# Designing an antibody against a Desulforhabdus cation transporter

A greasy leucine, flanked by acidic residues on a helix, marks this site on a Desulforhabdus cation transporter. The binder is an antibody Fv. Structures and outcomes alike are computed, not measured, with binding judged by how a prediction model scores each variant's interface.

Target, possibly a single domain: MGSSTSTIIDDLMCLAPHTEIAHHIPGRVRIKVLPSGYEMALDMDTDELIRCIPGITRIKVNPASRSLVIEYDQERLPYELWEKLRYLKGKPELEMEIRSRLQNVCA

Starting design: VH: QVQLKQSGPGLVAPSQSLSITCTVSGFSRTDPGVSWVRQPPGKGLEWLGVILRRGSTKYNSALKSRLTISKDNSKSQVFLKMNSLQSEDTARYYCASGVSFNKGLDYWGQGTSVTVSA VL: DVLMTQSPLSLPVSLGDQASISCRSSQSLLTFLGINLLEWYLQKPGQSPKLLIYKASELASGVPNRFSGSGSGTDFTLKISRVEAEDLGVYYCFQNGEKPFTFGGGTKLEIK

A model of the two together, with the target as the first chain:
Amino acid sequence: MGSSTSTIIDDLMCLAPHTEIAHHIPGRVRIKVLPSGYEMALDMDTDELIRCIPGITRIKVNPASRSLVIEYDQERLPYELWEKLRYLKGKPELEMEIRSRLQNVCA
Amino acid sequence: QVQLKQSGPGLVAPSQSLSITCTVSGFSRTDPGVSWVRQPPGKGLEWLGVILRRGSTKYNSALKSRLTISKDNSKSQVFLKMNSLQSEDTARYYCASGVSFNKGLDYWGQGTSVTVSA
Amino acid sequence: DVLMTQSPLSLPVSLGDQASISCRSSQSLLTFLGINLLEWYLQKPGQSPKLLIYKASELASGVPNRFSGSGSGTDFTLKISRVEAEDLGVYYCFQNGEKPFTFGGGTKLEIK
């Protein structure tokens, strides 16, 4: 219980500092992958993300802008949780908070 | 050191099932999954399917109805099962994996020669 | 399914020659991150396939630098600058960009 979910949360938290939020409205966020994150992003399977992270309802890849559009359930993954990703760089308490909330959503 | 070691039968009667085990060692928690590939005698390579680290499977569309790929993480084993074998399924069957999915299939098992006799 | 077409099917060479093998895909293999998910493998007689190149142009660990890969989108080339006896065998291109993943038909590199 939780082992594959724990692994995907680890992968997401490793990838997150190598992304930028390009556009965000409640329920829908566009995330651009920076070159430093390309290898990690290529290893991720969007079908597994949707299966393992309740609250993510759809992921659409946008090749022209090297970005992902993620649609999500605000009750499970609140808007402000996503906004914390903007300030994640070098903040271990924020990383731990986001990780903990993702673990609770997946529990 | 990463190693993939295969076991399973070499001679199979028509209409029966094939079961091959791939035992994986030396990978860290970041292994990308295990693919299966076969090669009929004197012919090219054919990708059969993959099981990803988290258990998701994808299959060759022509063989999908007869294939099952599964794993037992506690034993570090991946299994290929194929039903309803016919003579055209005679081939060498390989398991293969890599450090990450986008860096190719670095590690290959020794292959299992499967002959389906009439 | 993505069709992978290799040419030539057989490439006779003398040792020391340059060799060039082409692979074409029926769909672009260029990802949204600007990376081509195209690999090259060599299978020597009686052996398992061995990875040579991934991402169209990246040399796998332990592969001599006389091997190089190039191309993008749908057209890819493997080159060997100076063929050695250990390079003889069958070369396969492989796409892992769109499921089901597919191999090319192979190119046999053999002595004239």

H: and L: mark heavy- and light-chain residues, numbered sequentially along each chain. Unprefixed residues are the target's.

## Step 1

What does H:Asn102→Phe/H:Lys103→Ile do? In CDR-H3, the asparagine touches Leu42 and hydrogen-bonds to Asp43, while the lysine salt-bridges Glu39.

Result: The variant is inferior by the score, with no reliable pose. Hydrophobic replacements probably leave these acids without partners.

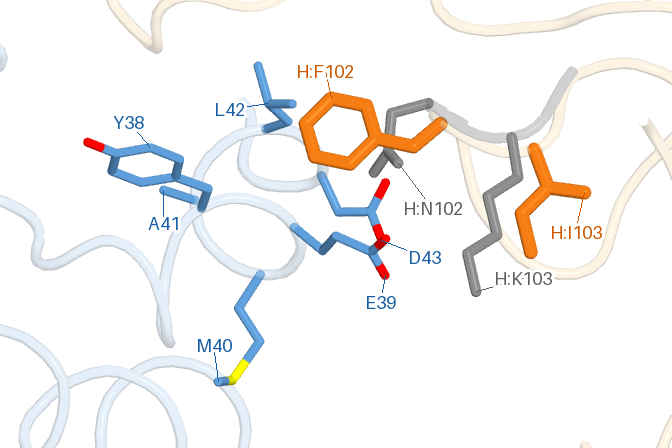
H:Asn102→Phe/H:Lys103→Ile on the earlier pose near Glu39, Leu42 and Asp43, with old side chains gray, new orange and target blue. Each close-up shows one of several predicted models, with close polar atoms joined by dashes; the description keeps to bonds found in a majority of the models.

## Step 2

How does H:Leu52→Gln/L:Phe32→Asn fare? The CDR-H2 leucine contacts Asp45 and Glu48. The CDR-L1 phenylalanine rests against Val33, Val61, Pro63, Arg66, Ser67 and Leu68.

Result: Far inferior, and the model cannot place it confidently. Losing the ring from that largely hydrophobic patch is a plausible cause.

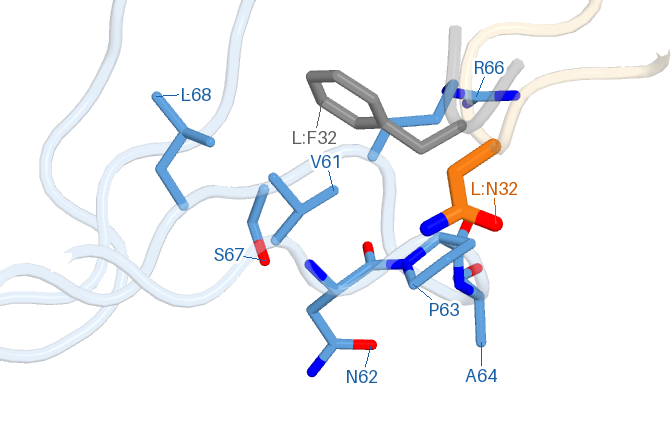
L:Phe32→Asn on the earlier pose near Val61, Pro63 and Leu68.

## Step 3

What follows from H:Ser100→Gly? This CDR-H3 serine only grazes Asp43.

Result: The score rates it inferior, and the pose is uncertain. Contacts explain little; glycine may loosen the loop.

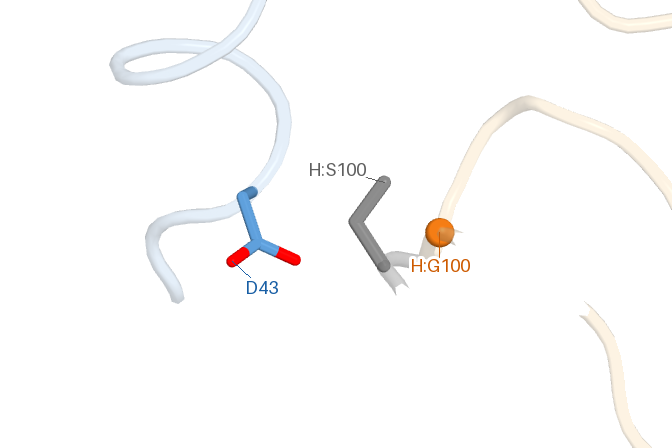
H:Ser100→Gly beside Asp43.

## Step 4

What about H:Arg54→Tyr/H:Lys58→Tyr in CDR-H2? The arginine touches Ser4, Thr7 and Ile8 and salt-bridges Asp11 and Glu48. The lysine pairs with Asp47.

Result: Superior by the score, so both mutations are kept. H:Tyr54 lies against Thr7, Ile8, Met44 and Glu48 and hydrogen-bonds to Asp11, while H:Tyr58 bonds to Asp45. Tyrosine's ring and hydroxyl may suit this mix of greasy and acidic residues.

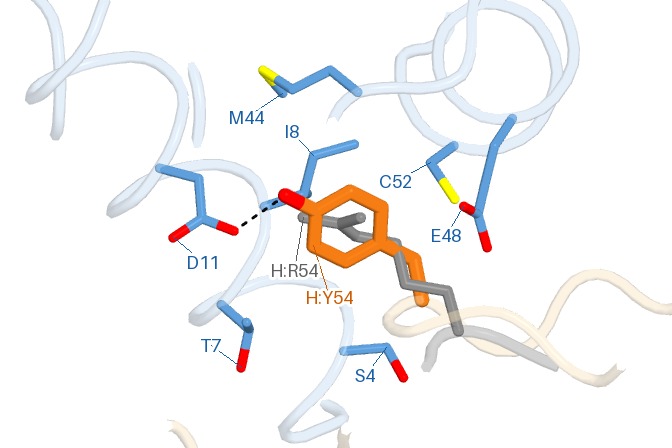
H:Arg54→Tyr among Ile8, Asp11, Met44 and Glu48.

## Step 5

How does H:Asn102→Arg/L:Leu33→Arg compare? The asparagine bonds to Asp43 and the Glu39 backbone. The CDR-L1 leucine nestles against Val33, Tyr38 and Leu42.

Result: It proves far inferior, without a dependable pose. L:Arg33 would put charge on a hydrophobic surface near Arg66, though either mutation could be responsible.

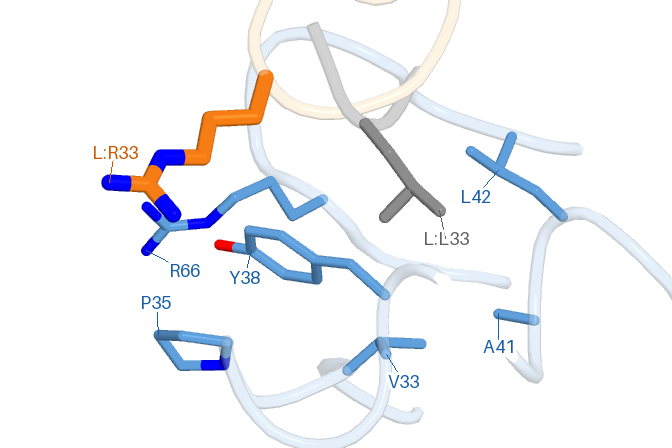
L:Leu33→Arg near Val33, Tyr38, Leu42 and Arg66.

## Step 6

What comes of H:Phe101→Lys/L:Phe32→Trp? H:Phe101 bonds to Asp43 through its backbone, and L:Phe32 covers the patch around Val61.

Result: This pair is superior and carries forward. H:Lys101 keeps the backbone bond and leans on Asp43, L:Trp32 covers the same residues, and H:Arg29 gains a salt bridge to Asp11. A broader ring or added positive charge could explain the gain.

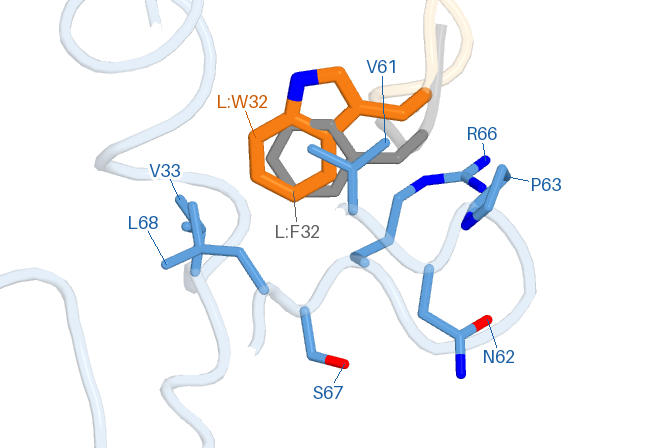
L:Phe32→Trp against Val33, Val61, Pro63 and Leu68.

## Step 7

What happens with H:Tyr54→Asp/L:Leu33→Ile? The tyrosine spans Ile8, Asp11, Met44 and Glu48. The leucine touches Tyr38, Ala41, Leu42 and Arg66.

Result: By the score, it is far inferior. The pose shifts and H:Asp54 holds no lasting contact, while L:Ile33 retains most of leucine's. Repulsion from Asp11 and Glu48 probably compounds the loss of the ring.

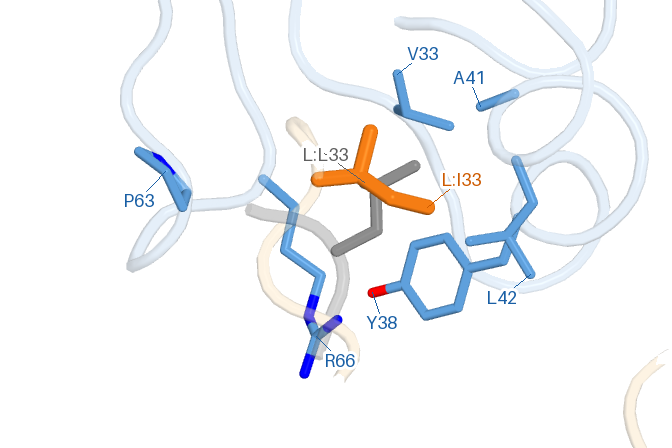
L:Leu33→Ile near Tyr38, Ala41 and Leu42.

## Step 8

Where does H:Asn102→Arg/L:Gly34→Pro lead? The asparagine contacts Leu42 and the Glu39 backbone; the CDR-L1 glycine just brushes Arg66.

Result: To an inferior design. H:Arg102 bonds to the Leu42 backbone but forms no salt bridge, and L:Pro34 meets Arg66. An unpaired charge or a constrained loop may be the cost.

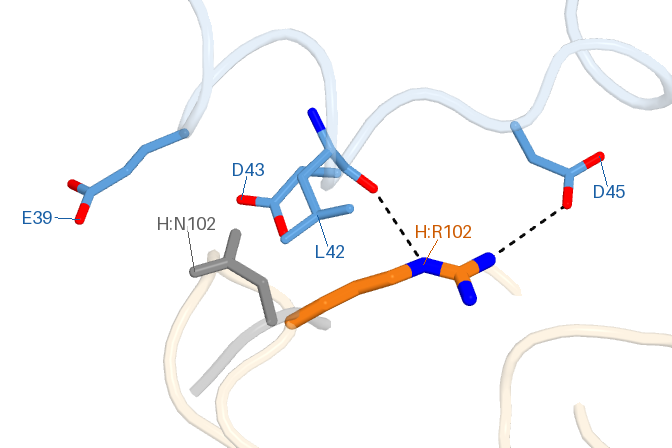
H:Asn102→Arg near Glu39, Leu42 and Asp43.

## Step 9

What does H:Leu52→Arg change? The leucine sits against Asp45 and Glu48.

Result: The score finds it superior, making it the best design so far. H:Arg52 salt-bridges Asp45 and still touches Glu48, and H:Tyr58 bonds to Asp47. Matching charge apparently outweighs the loss of several backbone bonds to Glu48.

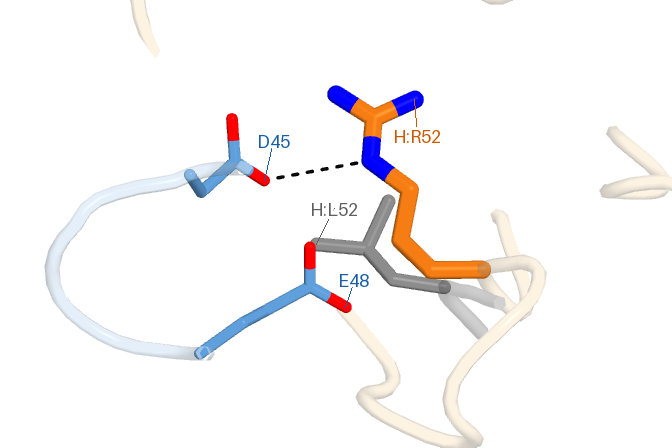
H:Leu52→Arg beside Asp45 and Glu48.

## Step 10

How does H:Ser56→Thr/L:Gly34→Leu perform? The CDR-H2 serine hydrogen-bonds to Glu48 and Arg51, and the glycine skims Arg66.

Result: Roughly level, so neither is kept. Threonine's hydroxyl preserves both bonds and L:Leu34 reaches Arg66. H:Arg52 gains bonds while H:Lys103 loses its salt bridge, perhaps an even trade.

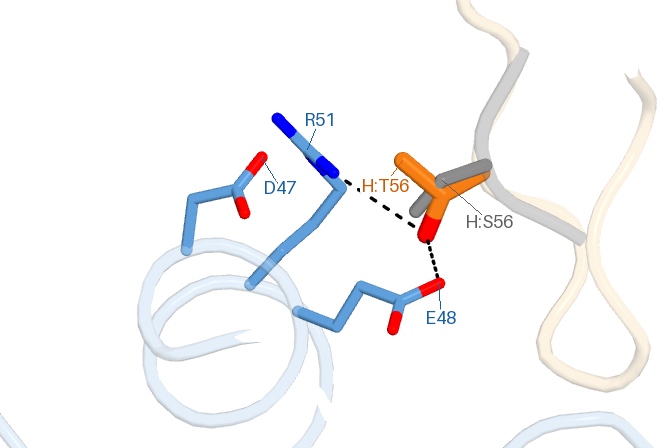
H:Ser56→Thr beside Glu48 and Arg51.

## Step 11

What about H:Tyr54→Gln/H:Tyr58→His? The first tyrosine lies across Thr7, Ile8 and Met44 and bonds to Asp11. The second bonds to Asp47.

Result: A far inferior variant emerges. H:Gln54 still bonds to Asp11 but loses Thr7 and Met44, while H:His58 switches to Asp45. Hydrogen bonds alone seem a poor substitute for the ring's packing.

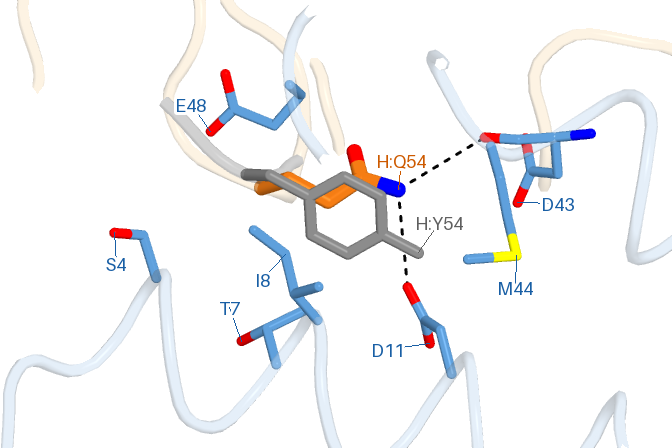
H:Tyr54→Gln near Ile8, Asp11 and Glu48.

## Step 12

What does H:Asp31→Ser/H:Asn102→Met bring? The CDR-H1 aspartate hydrogen-bonds to Thr7, the asparagine to Asp43 and the Glu39 backbone.

Result: The score is about unchanged, and neither is adopted. H:Ser31 makes no stable contact, while H:Met102 lies along Glu39 and Leu42. Packing may offset the lost bonds.

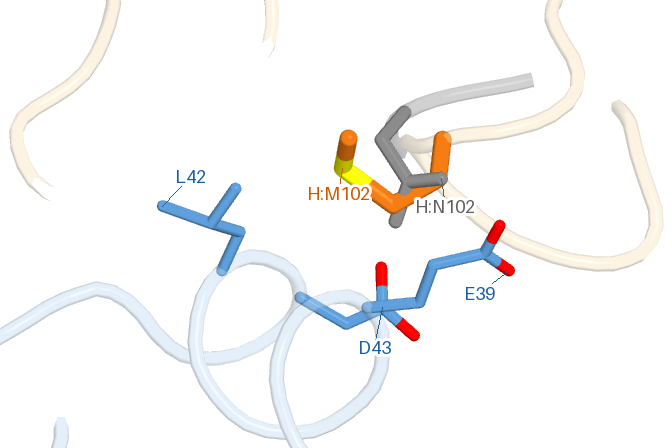
H:Asn102→Met near Glu39, Leu42 and Asp43.

## Step 13

How does H:Ser56→Thr/L:Leu33→Phe/L:Gly34→Asn compare? The serine bonds to Glu48 and Arg51, the leucine contacts Tyr38, Leu42 and Arg66, and the glycine grazes Arg66.

Result: Inferior by the score. L:Phe33 gains Val33 and Ala41 but loses Arg66, which L:Asn34 hardly reaches. H:Thr56 keeps its bonds and was tolerated in step 10, so suspicion falls on the light-chain pair.

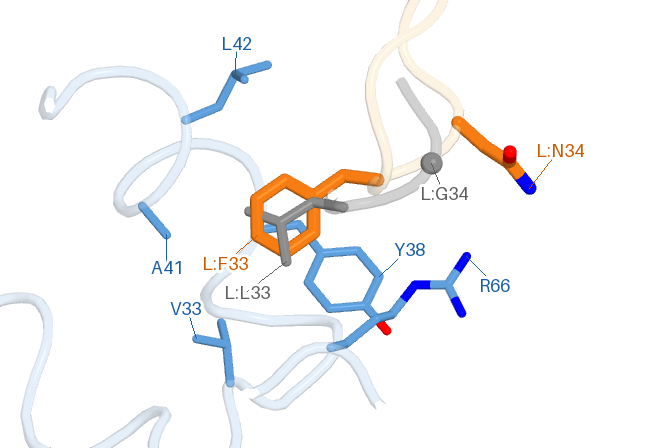
L:Leu33→Phe/L:Gly34→Asn near Tyr38, Leu42 and Arg66.

## Step 14

What follows from H:Ser56→Ala/L:Leu33→Ile? Again, the serine bonds to Glu48 and Arg51, and the leucine meets Tyr38, Leu42 and Arg66.

Result: The pair comes out inferior. Lacking a hydroxyl, H:Ala56 forfeits both bonds, and L:Ile33 loses Arg66. Either loss could matter.

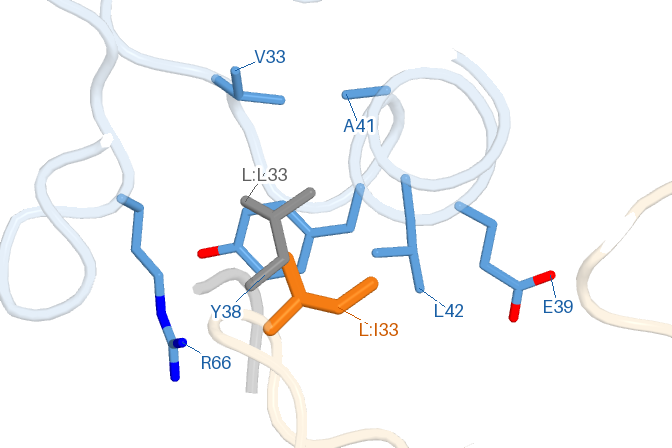
L:Leu33→Ile near Tyr38, Leu42 and Arg66.

## Step 15

What comes of H:Asn102→Met/L:Thr31→Ser/L:Lys99→Tyr? The asparagine bonds to Asp43 and the Glu39 backbone, the CDR-L1 threonine touches Leu42, and the CDR-L3 lysine salt-bridges Asp45.

Result: Superior by the score, and all three are kept. H:Met102 contacts Glu39, Leu42 and Asp43, L:Ser31 stays on Leu42, and L:Tyr99 both touches and hydrogen-bonds to Asp45. L:Trp32 now reaches Leu42, and H:Arg52 also salt-bridges Asp43. Closer packing may help, but no single mutation can be credited.

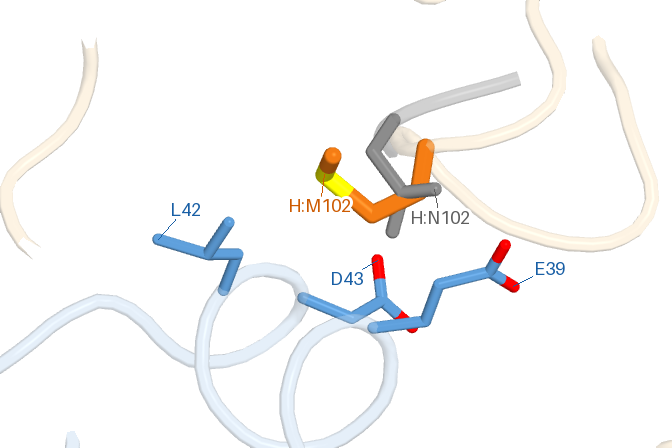
H:Asn102→Met against Glu39, Leu42 and Asp43.

## The final design

The best design overall combines steps 4, 6, 9 and 15. It is far superior to the start by the score, with a confidently predicted interface.

Final design: VH: QVQLKQSGPGLVAPSQSLSITCTVSGFSRTDPGVSWVRQPPGKGLEWLGVIRRYGSTYYNSALKSRLTISKDNSKSQVFLKMNSLQSEDTARYYCASGVSKMKGLDYWGQGTSVTVSA VL: DVLMTQSPLSLPVSLGDQASISCRSSQSLLSWLGINLLEWYLQKPGQSPKLLIYKASELASGVPNRFSGSGSGTDFTLKISRVEAEDLGVYYCFQNGEYPFTFGGGTKLEIK

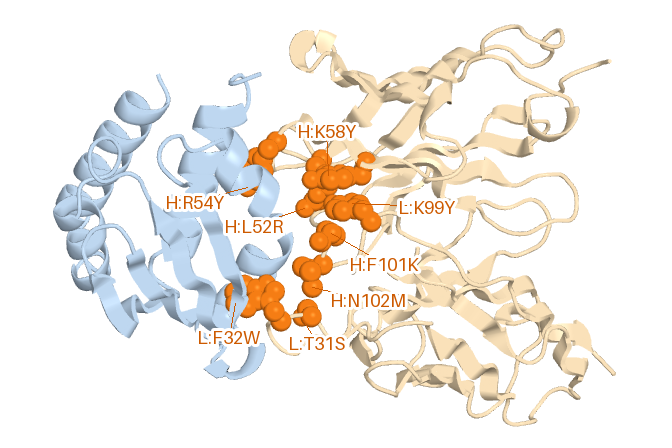
The final complex, target pale blue and binder pale orange, with changed side chains as orange spheres.

## What this target wants

The predictions favor positive charge facing the acids: H:Arg52 and H:Lys101 at Asp43 and Asp45, H:Arg29 and H:Arg53 at Asp11, and H:Lys103 and L:Lys55 at Glu39. They also favor tyrosine where packing and hydrogen bonding combine, at H:54 and L:99. Hydroxyls at H:56 and H:58 serve Glu48, Arg51 and Asp47.

For the hydrophobic surface, they favor a large aromatic at L:32 over Val61, Pro63 and Leu68, and leucine at L:33 against Tyr38 and Leu42. Methionine or asparagine suits H:102.

They disfavor glycine at H:100, acidic or amide replacements for the rings at H:54 and L:32, arginine or phenylalanine at H:102, and replacing L:Leu33. Except for the glycine, these warnings come from combined mutations, so individual blame remains an inference.